Side-chain swaps in a minibinder against a biotin/lipoyl attachment protein

The target was the biotin/lipoyl attachment protein from Bacillus subtilis.

Target sequence: TVSIQMAGNLWKVHVKAGDQIEKGQEVAILESMKMEIPIVADRSGIVKEVKKKEGDFVNEGDVLLELSNSTQ

Starting binder: SMIKDLEDAKSFIEELYKKAAVGFEAEINNAIIKIRKNHASQVSEELLEKFKKLFRIIRKLPKDKEKQKKYYKFLIDTLQEMIDIAKEQNN

This is the structural model for those sequences.
């Protein structure tokens, strides 16, 4: 999975189900305290599901992306 | 302390720079987020602008080793500025 690291509003989501992502790729932008904070993938994989949408308020630990391969 | 955490982040990035190591974008990003969260009450407007600058640099990190070294230097310099600011706040 790719998870949220800090509470805030999910301003942009760059990926959708079926997309291939790479470790280090910016997958979303979180807005918190007037900062634009990147959500950066910590692993490669194919996106199975995007669990949050643009405009959602999210909390630390929430899952943003579920990945379909078994990358460890 | 915030100063210690900033120094640790700077040292981590200095090691990446020295080794020309790439692929640590998430680790760099997470380190900066952790400092911002853990020390929120100590972040002045001046420090806030530096955190914004760090995230802007992180968003621009290229995958190419040669190009990424330049951005590591920007991160290191900004972290040093933040350390200096934090030390002044403690006086």
């Amino acid at each position: 999975t790719v998870s949220i690291q800090m509470a805030g509003n999910l301003w942009k989501v760059h990926v959708k189900a079926g997309d291939q992502i790479e470790k280090g790729q910016e997958v979303a932008i979180l807005e918190s305290m007037k900062m634009e904070i990147p959500i950066v993938a910590d692993r490669s994989g194919i996106v199975k599901e995007v669990k949050k949408k643009e405009g959602d308020f999210v909390n630390e630990g929430d899952v943003l992306l579920e990945l379909s391969n078994s990358t460890q | 302390s915030m100063i210690k955490d900033l120094e640790d982040a700077k040292s981590f990035i200095e090691e990446l720079y020295k080794k020309a190591a790439v692929g640590f974008e998430a680790e760099i990003n997470n380190a900066i987020i952790k400092i911002r969260k853990n020390h929120a009450s100590q972040v002045s407007e001046e420090l806030l602008e530096k955190f914004k600058k760090l995230f802007r640099i992180i968003r621009k990190l290229p995958k190419d080793k040669e190009k990424q070294k330049k951005y590591y230097k920007f991160l290191i310099d900004t972290l040093q500025e933040m350390i200096d600011i934090a030390k002044e706040q403690n006086n």

Every structure and outcome here was predicted by a model, and none was checked at the bench.

The first mutant, K37L, left predicted affinity about level with the starting binder, which stayed the reference, meaning the best design so far and the parent of the next mutant. In helix 2, the binder's Lys37 had hydrogen-bonded to the backbone of target Gln5, leaned on Met6 and formed a salt bridge with Glu60. Leucine gave up the polar links and lay against target Met6 and Met33, so hydrophobic contact may have made up for what was lost.

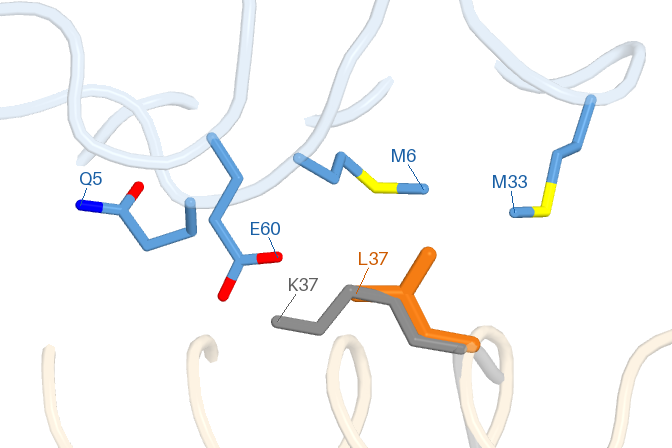
K37L, with the old side chain in gray, the new one in orange, and target Gln5, Met6, Met33 and Glu60 in blue. These views use one predicted model apiece and draw its polar contacts as dashes; a bond that most other predictions lack is treated as absent in the text.

Combining F24Y, A26S and D84E made no real difference to the modelled interface, and none was kept. Binder positions 24 and 84 had no stable contact with the target before or after, while Ser26 sat against target Val40 and Asp42 just as alanine had. Elsewhere, binder Arg59 stopped packing against target Glu26.

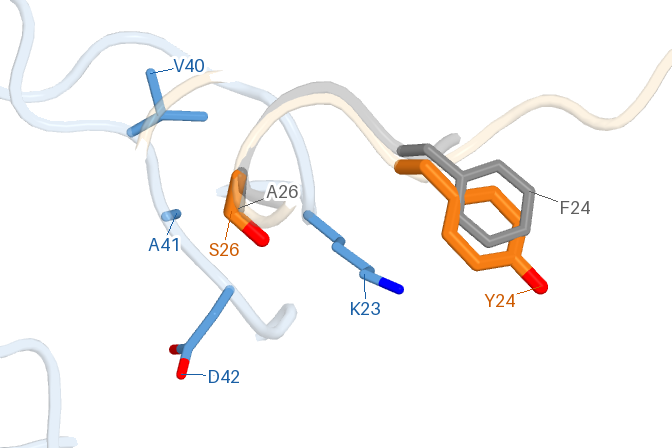
A26S and F24Y, with target Lys23, Val40, Ala41 and Asp42.

With N29Y, predicted affinity decreased sharply. The binder's Asn29 had hydrogen-bonded to the backbone of target Pro38 and rested against Val40. The mutant could not be placed on the target with confidence, so there were no new contacts to interpret. A plausible reading is that a large ring could not replace a small amide so close to the target backbone.

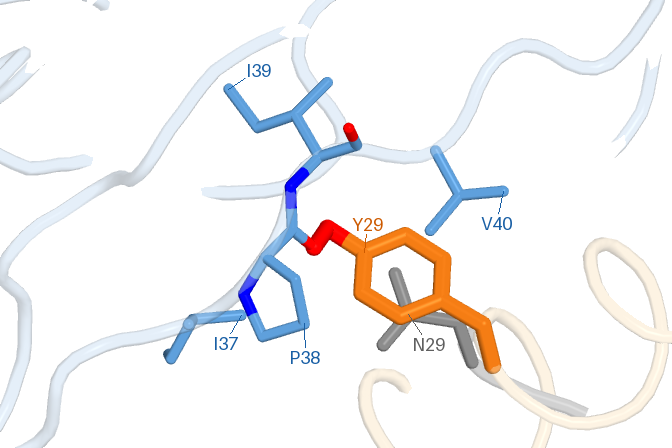
N29Y, with target Ile37, Pro38, Ile39 and Val40.

R36I improved the modelled interface and became the new reference. Arg36, in binder helix 2, had lain against target Met33 and Met35 without forming a salt bridge to the target. Isoleucine kept Met35 and exchanged Met33 for Met6. This methionine-rich surface probably suited a compact hydrophobic side chain better than a flexible, charged one that is costly to remove from water.

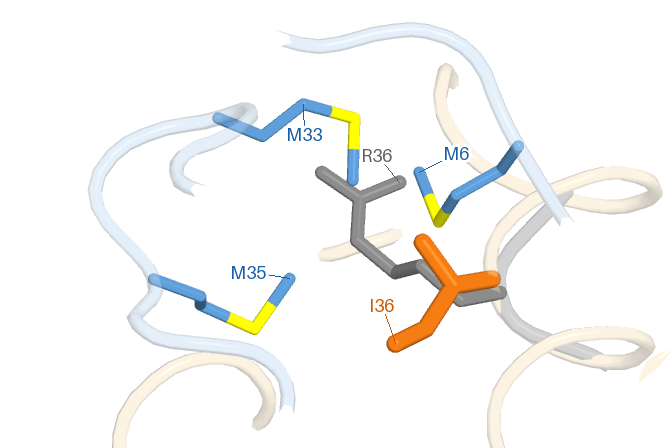
R36I, with target Met6, Met33 and Met35.

Predicted affinity decreased when E25D was added to that reference. The binder's Glu25 had rested on target Gly24, whereas aspartate only grazed Gly24 and Val40. Binder Lys37 also lost contact with target Met6. Since the charge was unchanged, the shorter reach was the likelier cause.

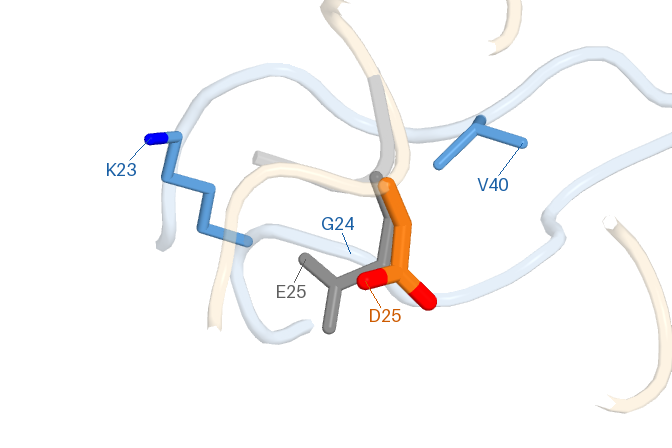
E25D, with target Lys23, Gly24 and Val40.

The swap A26V made the modelled interface deteriorate. Valine touched the same target residues as alanine, Val40 and Asp42, but its neighbors in the binder let go. Gly23 lost its backbone hydrogen bond to target Lys23, Glu27 lost its salt bridge to that lysine, and Glu25 came off target Gly24. The branched side chain may have wedged the start of helix 2 away from this target loop.

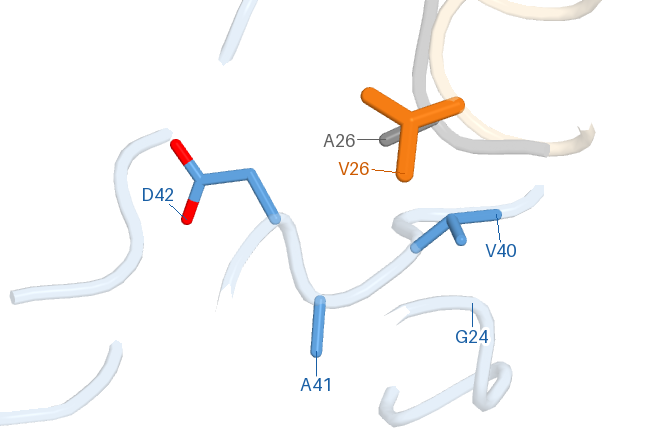
A26V, with target Gly24, Val40, Ala41 and Asp42.

In helix 3, L48W decreased predicted affinity. The binder's Leu48 had touched target Met35, and tryptophan reached both Met35 and Met33, while binder Lys63 gained a hydrogen bond to the backbone of target Gly24. These added contacts did not explain the decline.

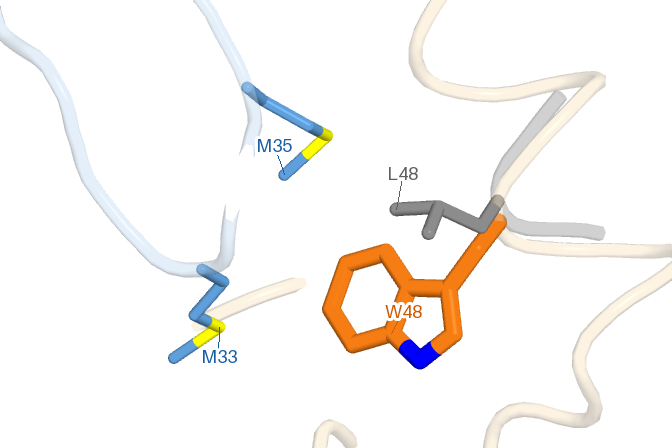
L48W, with target Met33 and Met35.

The E25Q mutant roughly matched the reference in predicted affinity and was not carried forward. Glutamine preserved the contact with target Gly24, although the backbone hydrogen bond from binder Gly23 to target Lys23 disappeared. Taken with E25D, this suggested that length mattered more than negative charge at position 25.

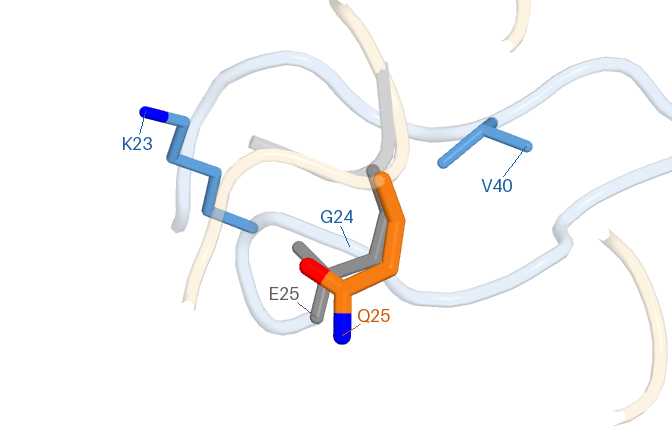
E25Q, with target Lys23, Gly24 and Val40.

When A26Y, K37R and K52F went in together, the modelled interface deteriorated. Binder Tyr26 added target Gln5 and Ala41 to the contacts alanine had made, Arg37 reproduced those of lysine, and Phe52 only brushed target Met35, against which Lys52 had packed. Binder Leu48 moved from target Met35 to Lys34, and binder Arg59 lost its salt bridge to target Glu36. A new hydrogen bond from binder Asn30 to target Gln5 and a salt bridge from binder Glu45 to target Lys34 did not rescue the mutant. The looser hold on Met35 may have mattered, but no single swap could be blamed.

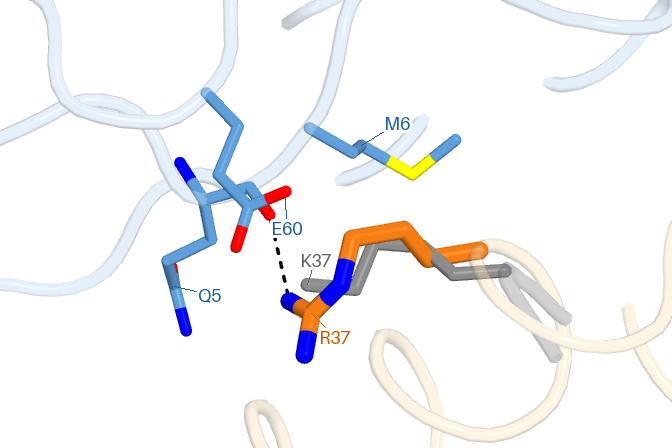
K37R, with target Gln5, Met6 and Glu60.

E25M probably decreased predicted affinity, and the reference stood. Methionine settled on target Val40 in place of Gly24. Binder Gly23 lost its hydrogen bond to target Lys23, and binder Ala40 lost contact with target Met33. Across the variants at position 25, a long, polar side chain that stayed on Gly24 seemed to fit best.

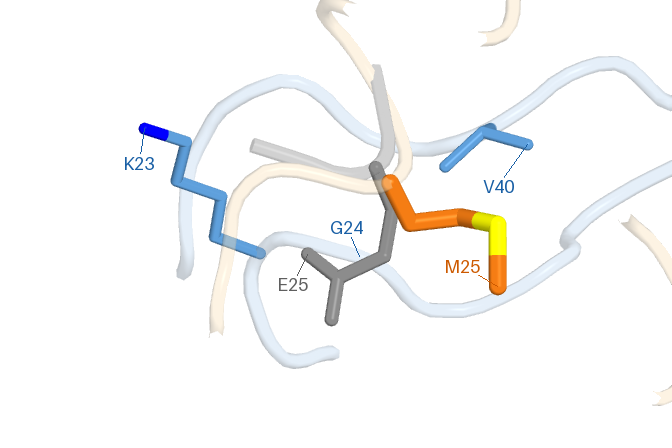
E25M, with target Lys23, Gly24 and Val40.

The modelled interface deteriorated severely with R59N. From helix 3, the binder's Arg59 had formed salt bridges with target Glu26 and Glu36 and packed against Glu26, Ile29 and Pro38. Asparagine, short and neutral, scarcely reached Glu26. Binder Gly23 and Glu25 also released target Lys23 and Gly24, and binder Phe55 left target Met35, although binder Glu45 and Leu48 picked up target Lys34. Arginine appeared to be an anchor, with the charge to pair with the acids and the length to cover the nonpolar surface beside them.

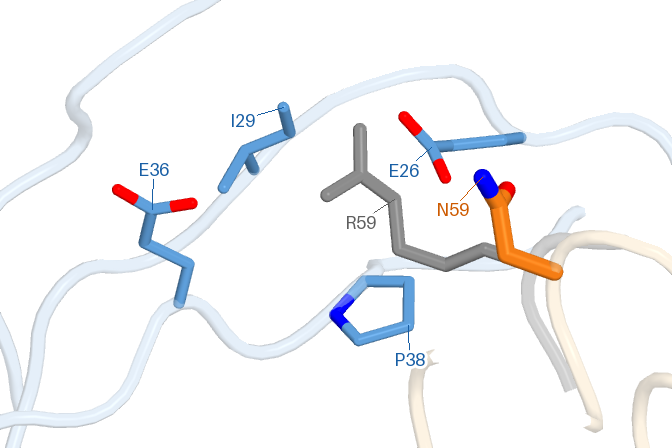
R59N, with target Glu26, Ile29, Glu36 and Pro38.

F55S brought a decrease in predicted affinity. The ring of binder Phe55 had covered target Met35, Ile37 and Pro38, and serine replaced that with a hydrogen bond to the backbone of target Glu36. Other contacts shifted: binder Ile36, Ser41 and Lys63 gained target Ile37, Met33 and Gly24, respectively, while binder Ala26 and Lys37 stopped packing against target Val40 and Glu60. The new contacts apparently could not pay for uncovering a hydrophobic patch.

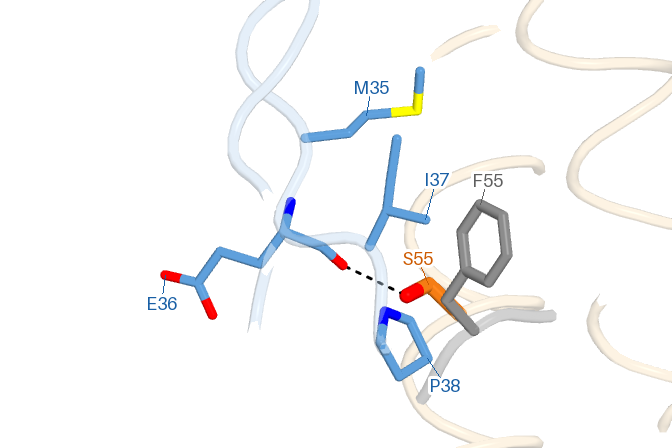
F55S, with target Met35, Glu36, Ile37 and Pro38.

With F55W at the same position, the modelled interface also deteriorated. Tryptophan touched target Met35, Ile37 and Pro38 just as phenylalanine had, so the contacts offered no explanation. That both a smaller and a larger residue fell short suggested a site fitted to the size and shape of phenylalanine.

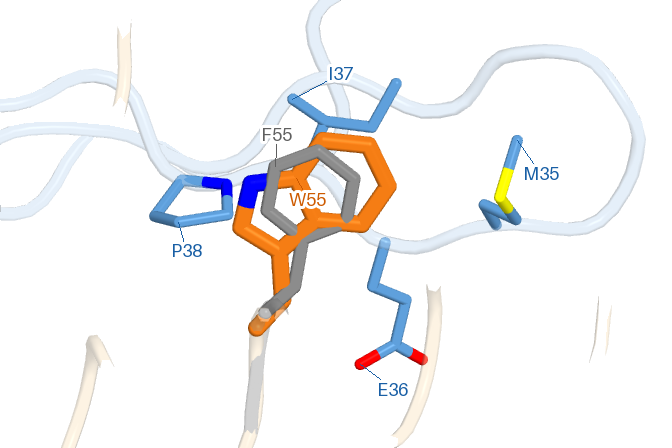
F55W, with target Met35, Glu36, Ile37 and Pro38.

The mutant carrying A20G, P62T and N90S increased predicted affinity and took over as the reference, adding all three swaps to R36I. Binder loop positions 20 and 90 made no lasting target contact in either form. Neither had Pro62 in helix 3, but Thr62 reached target Val40. Next door, binder Lys63 gained a salt bridge with target Glu26, while binder Ala40 lost target Met33. P62T was the most obvious candidate, since removing proline can let a backbone adjust, but it was never tried alone and the gain belonged to the group.

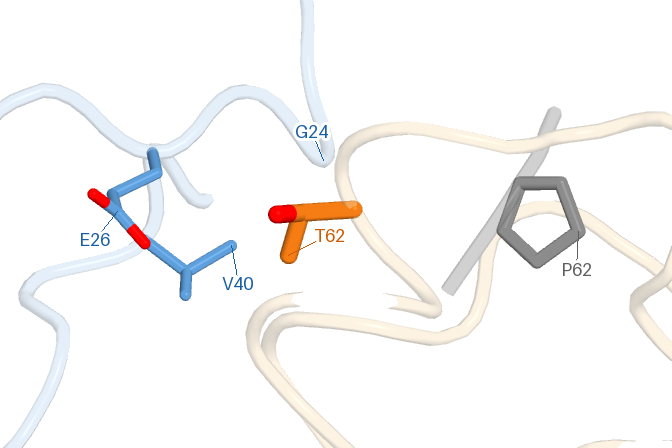
P62T, with the old binder laid onto the new pose, near target Gly24, Glu26 and Val40.

Predicted affinity hardly moved with S11N, which was dropped. Neither serine nor asparagine at this spot in binder helix 1 engaged the target. Binder Arg59 stopped packing against target Glu26 but kept its salt bridges.

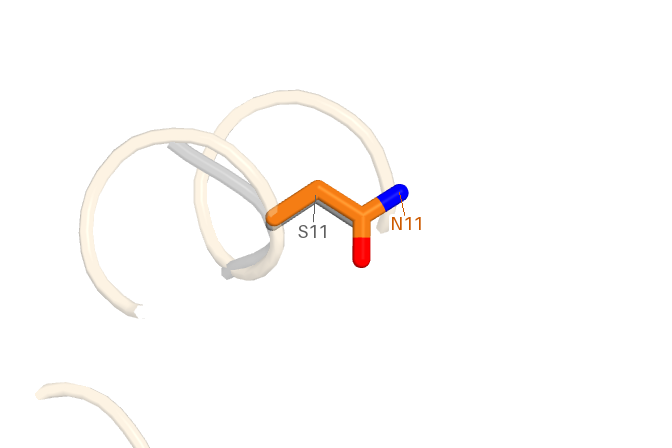
S11N, with no target residue close enough to be drawn.

D8E, also in helix 1, left the modelled interface about as good as before, and the reference was unchanged. Neither acid made a stable contact with the target. Binder Ala40 regained target Met33 without evident benefit.

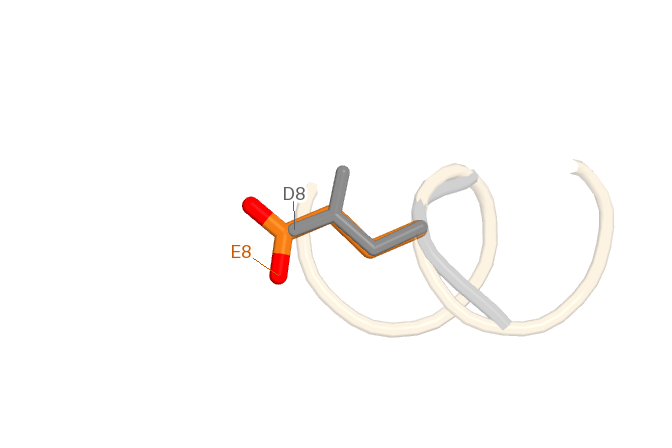
D8E, with no target residue near enough to appear.

N30T gave a slight increase in predicted affinity and was kept. In binder helix 2, Asn30 had only skimmed target Gln5, whereas threonine both hydrogen-bonded to it and packed against it. Having a hydroxyl and a methyl on one short side chain probably let it do both jobs.

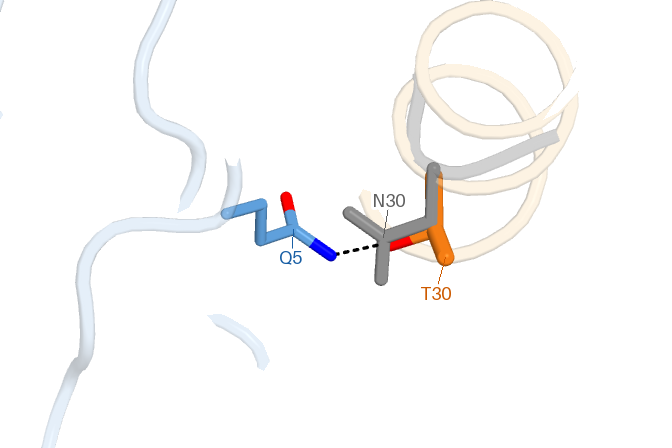
N30T, with target Gln5.

That mutant was the best design overall. It carried A20G, N30T, R36I, P62T and N90S, and its interface, modelled with confidence, was greatly improved over the start.

Final binder: SMIKDLEDAKSFIEELYKKGAVGFEAEINTAIIKIIKNHASQVSEELLEKFKKLFRIIRKLTKDKEKQKKYYKFLIDTLQEMIDIAKEQSN

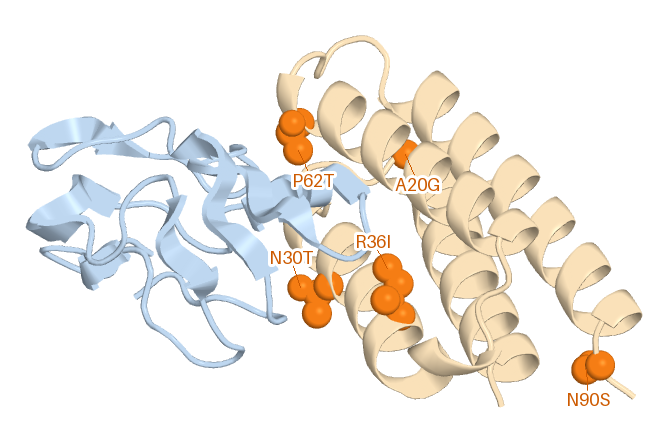
The whole final complex, with the target in pale blue, the binder in pale orange, and side chains that differ from the start as orange spheres.

The predictions favored a binder that met the target's hydrophobic strand residues with nonpolar side chains of matching size on helices 2 and 3. Binder Phe55 covered target Met35, Ile37 and Pro38, while binder Ile33, Ile36 and Leu48 shared the surface formed by target Met6, Met35 and Ile37. Around that core, the models favored a long, positive Arg59 facing target Glu26 and Glu36, a compact Asn29 bonding to the backbone of target Pro38 and, more mildly, Thr30 against target Gln5. Thr62 on target Val40 came as part of a favorable group, and binder position 37 accepted either lysine or leucine.

Near the target's Lys23 and Gly24, the predictions favored a small residue at binder position 26 and glutamate or glutamine at 25. They argued against shortening binder residues 25, 55 or 59, and against bulky replacements at 26, 29, 48 or 55, even where the larger side chain touched more of the target.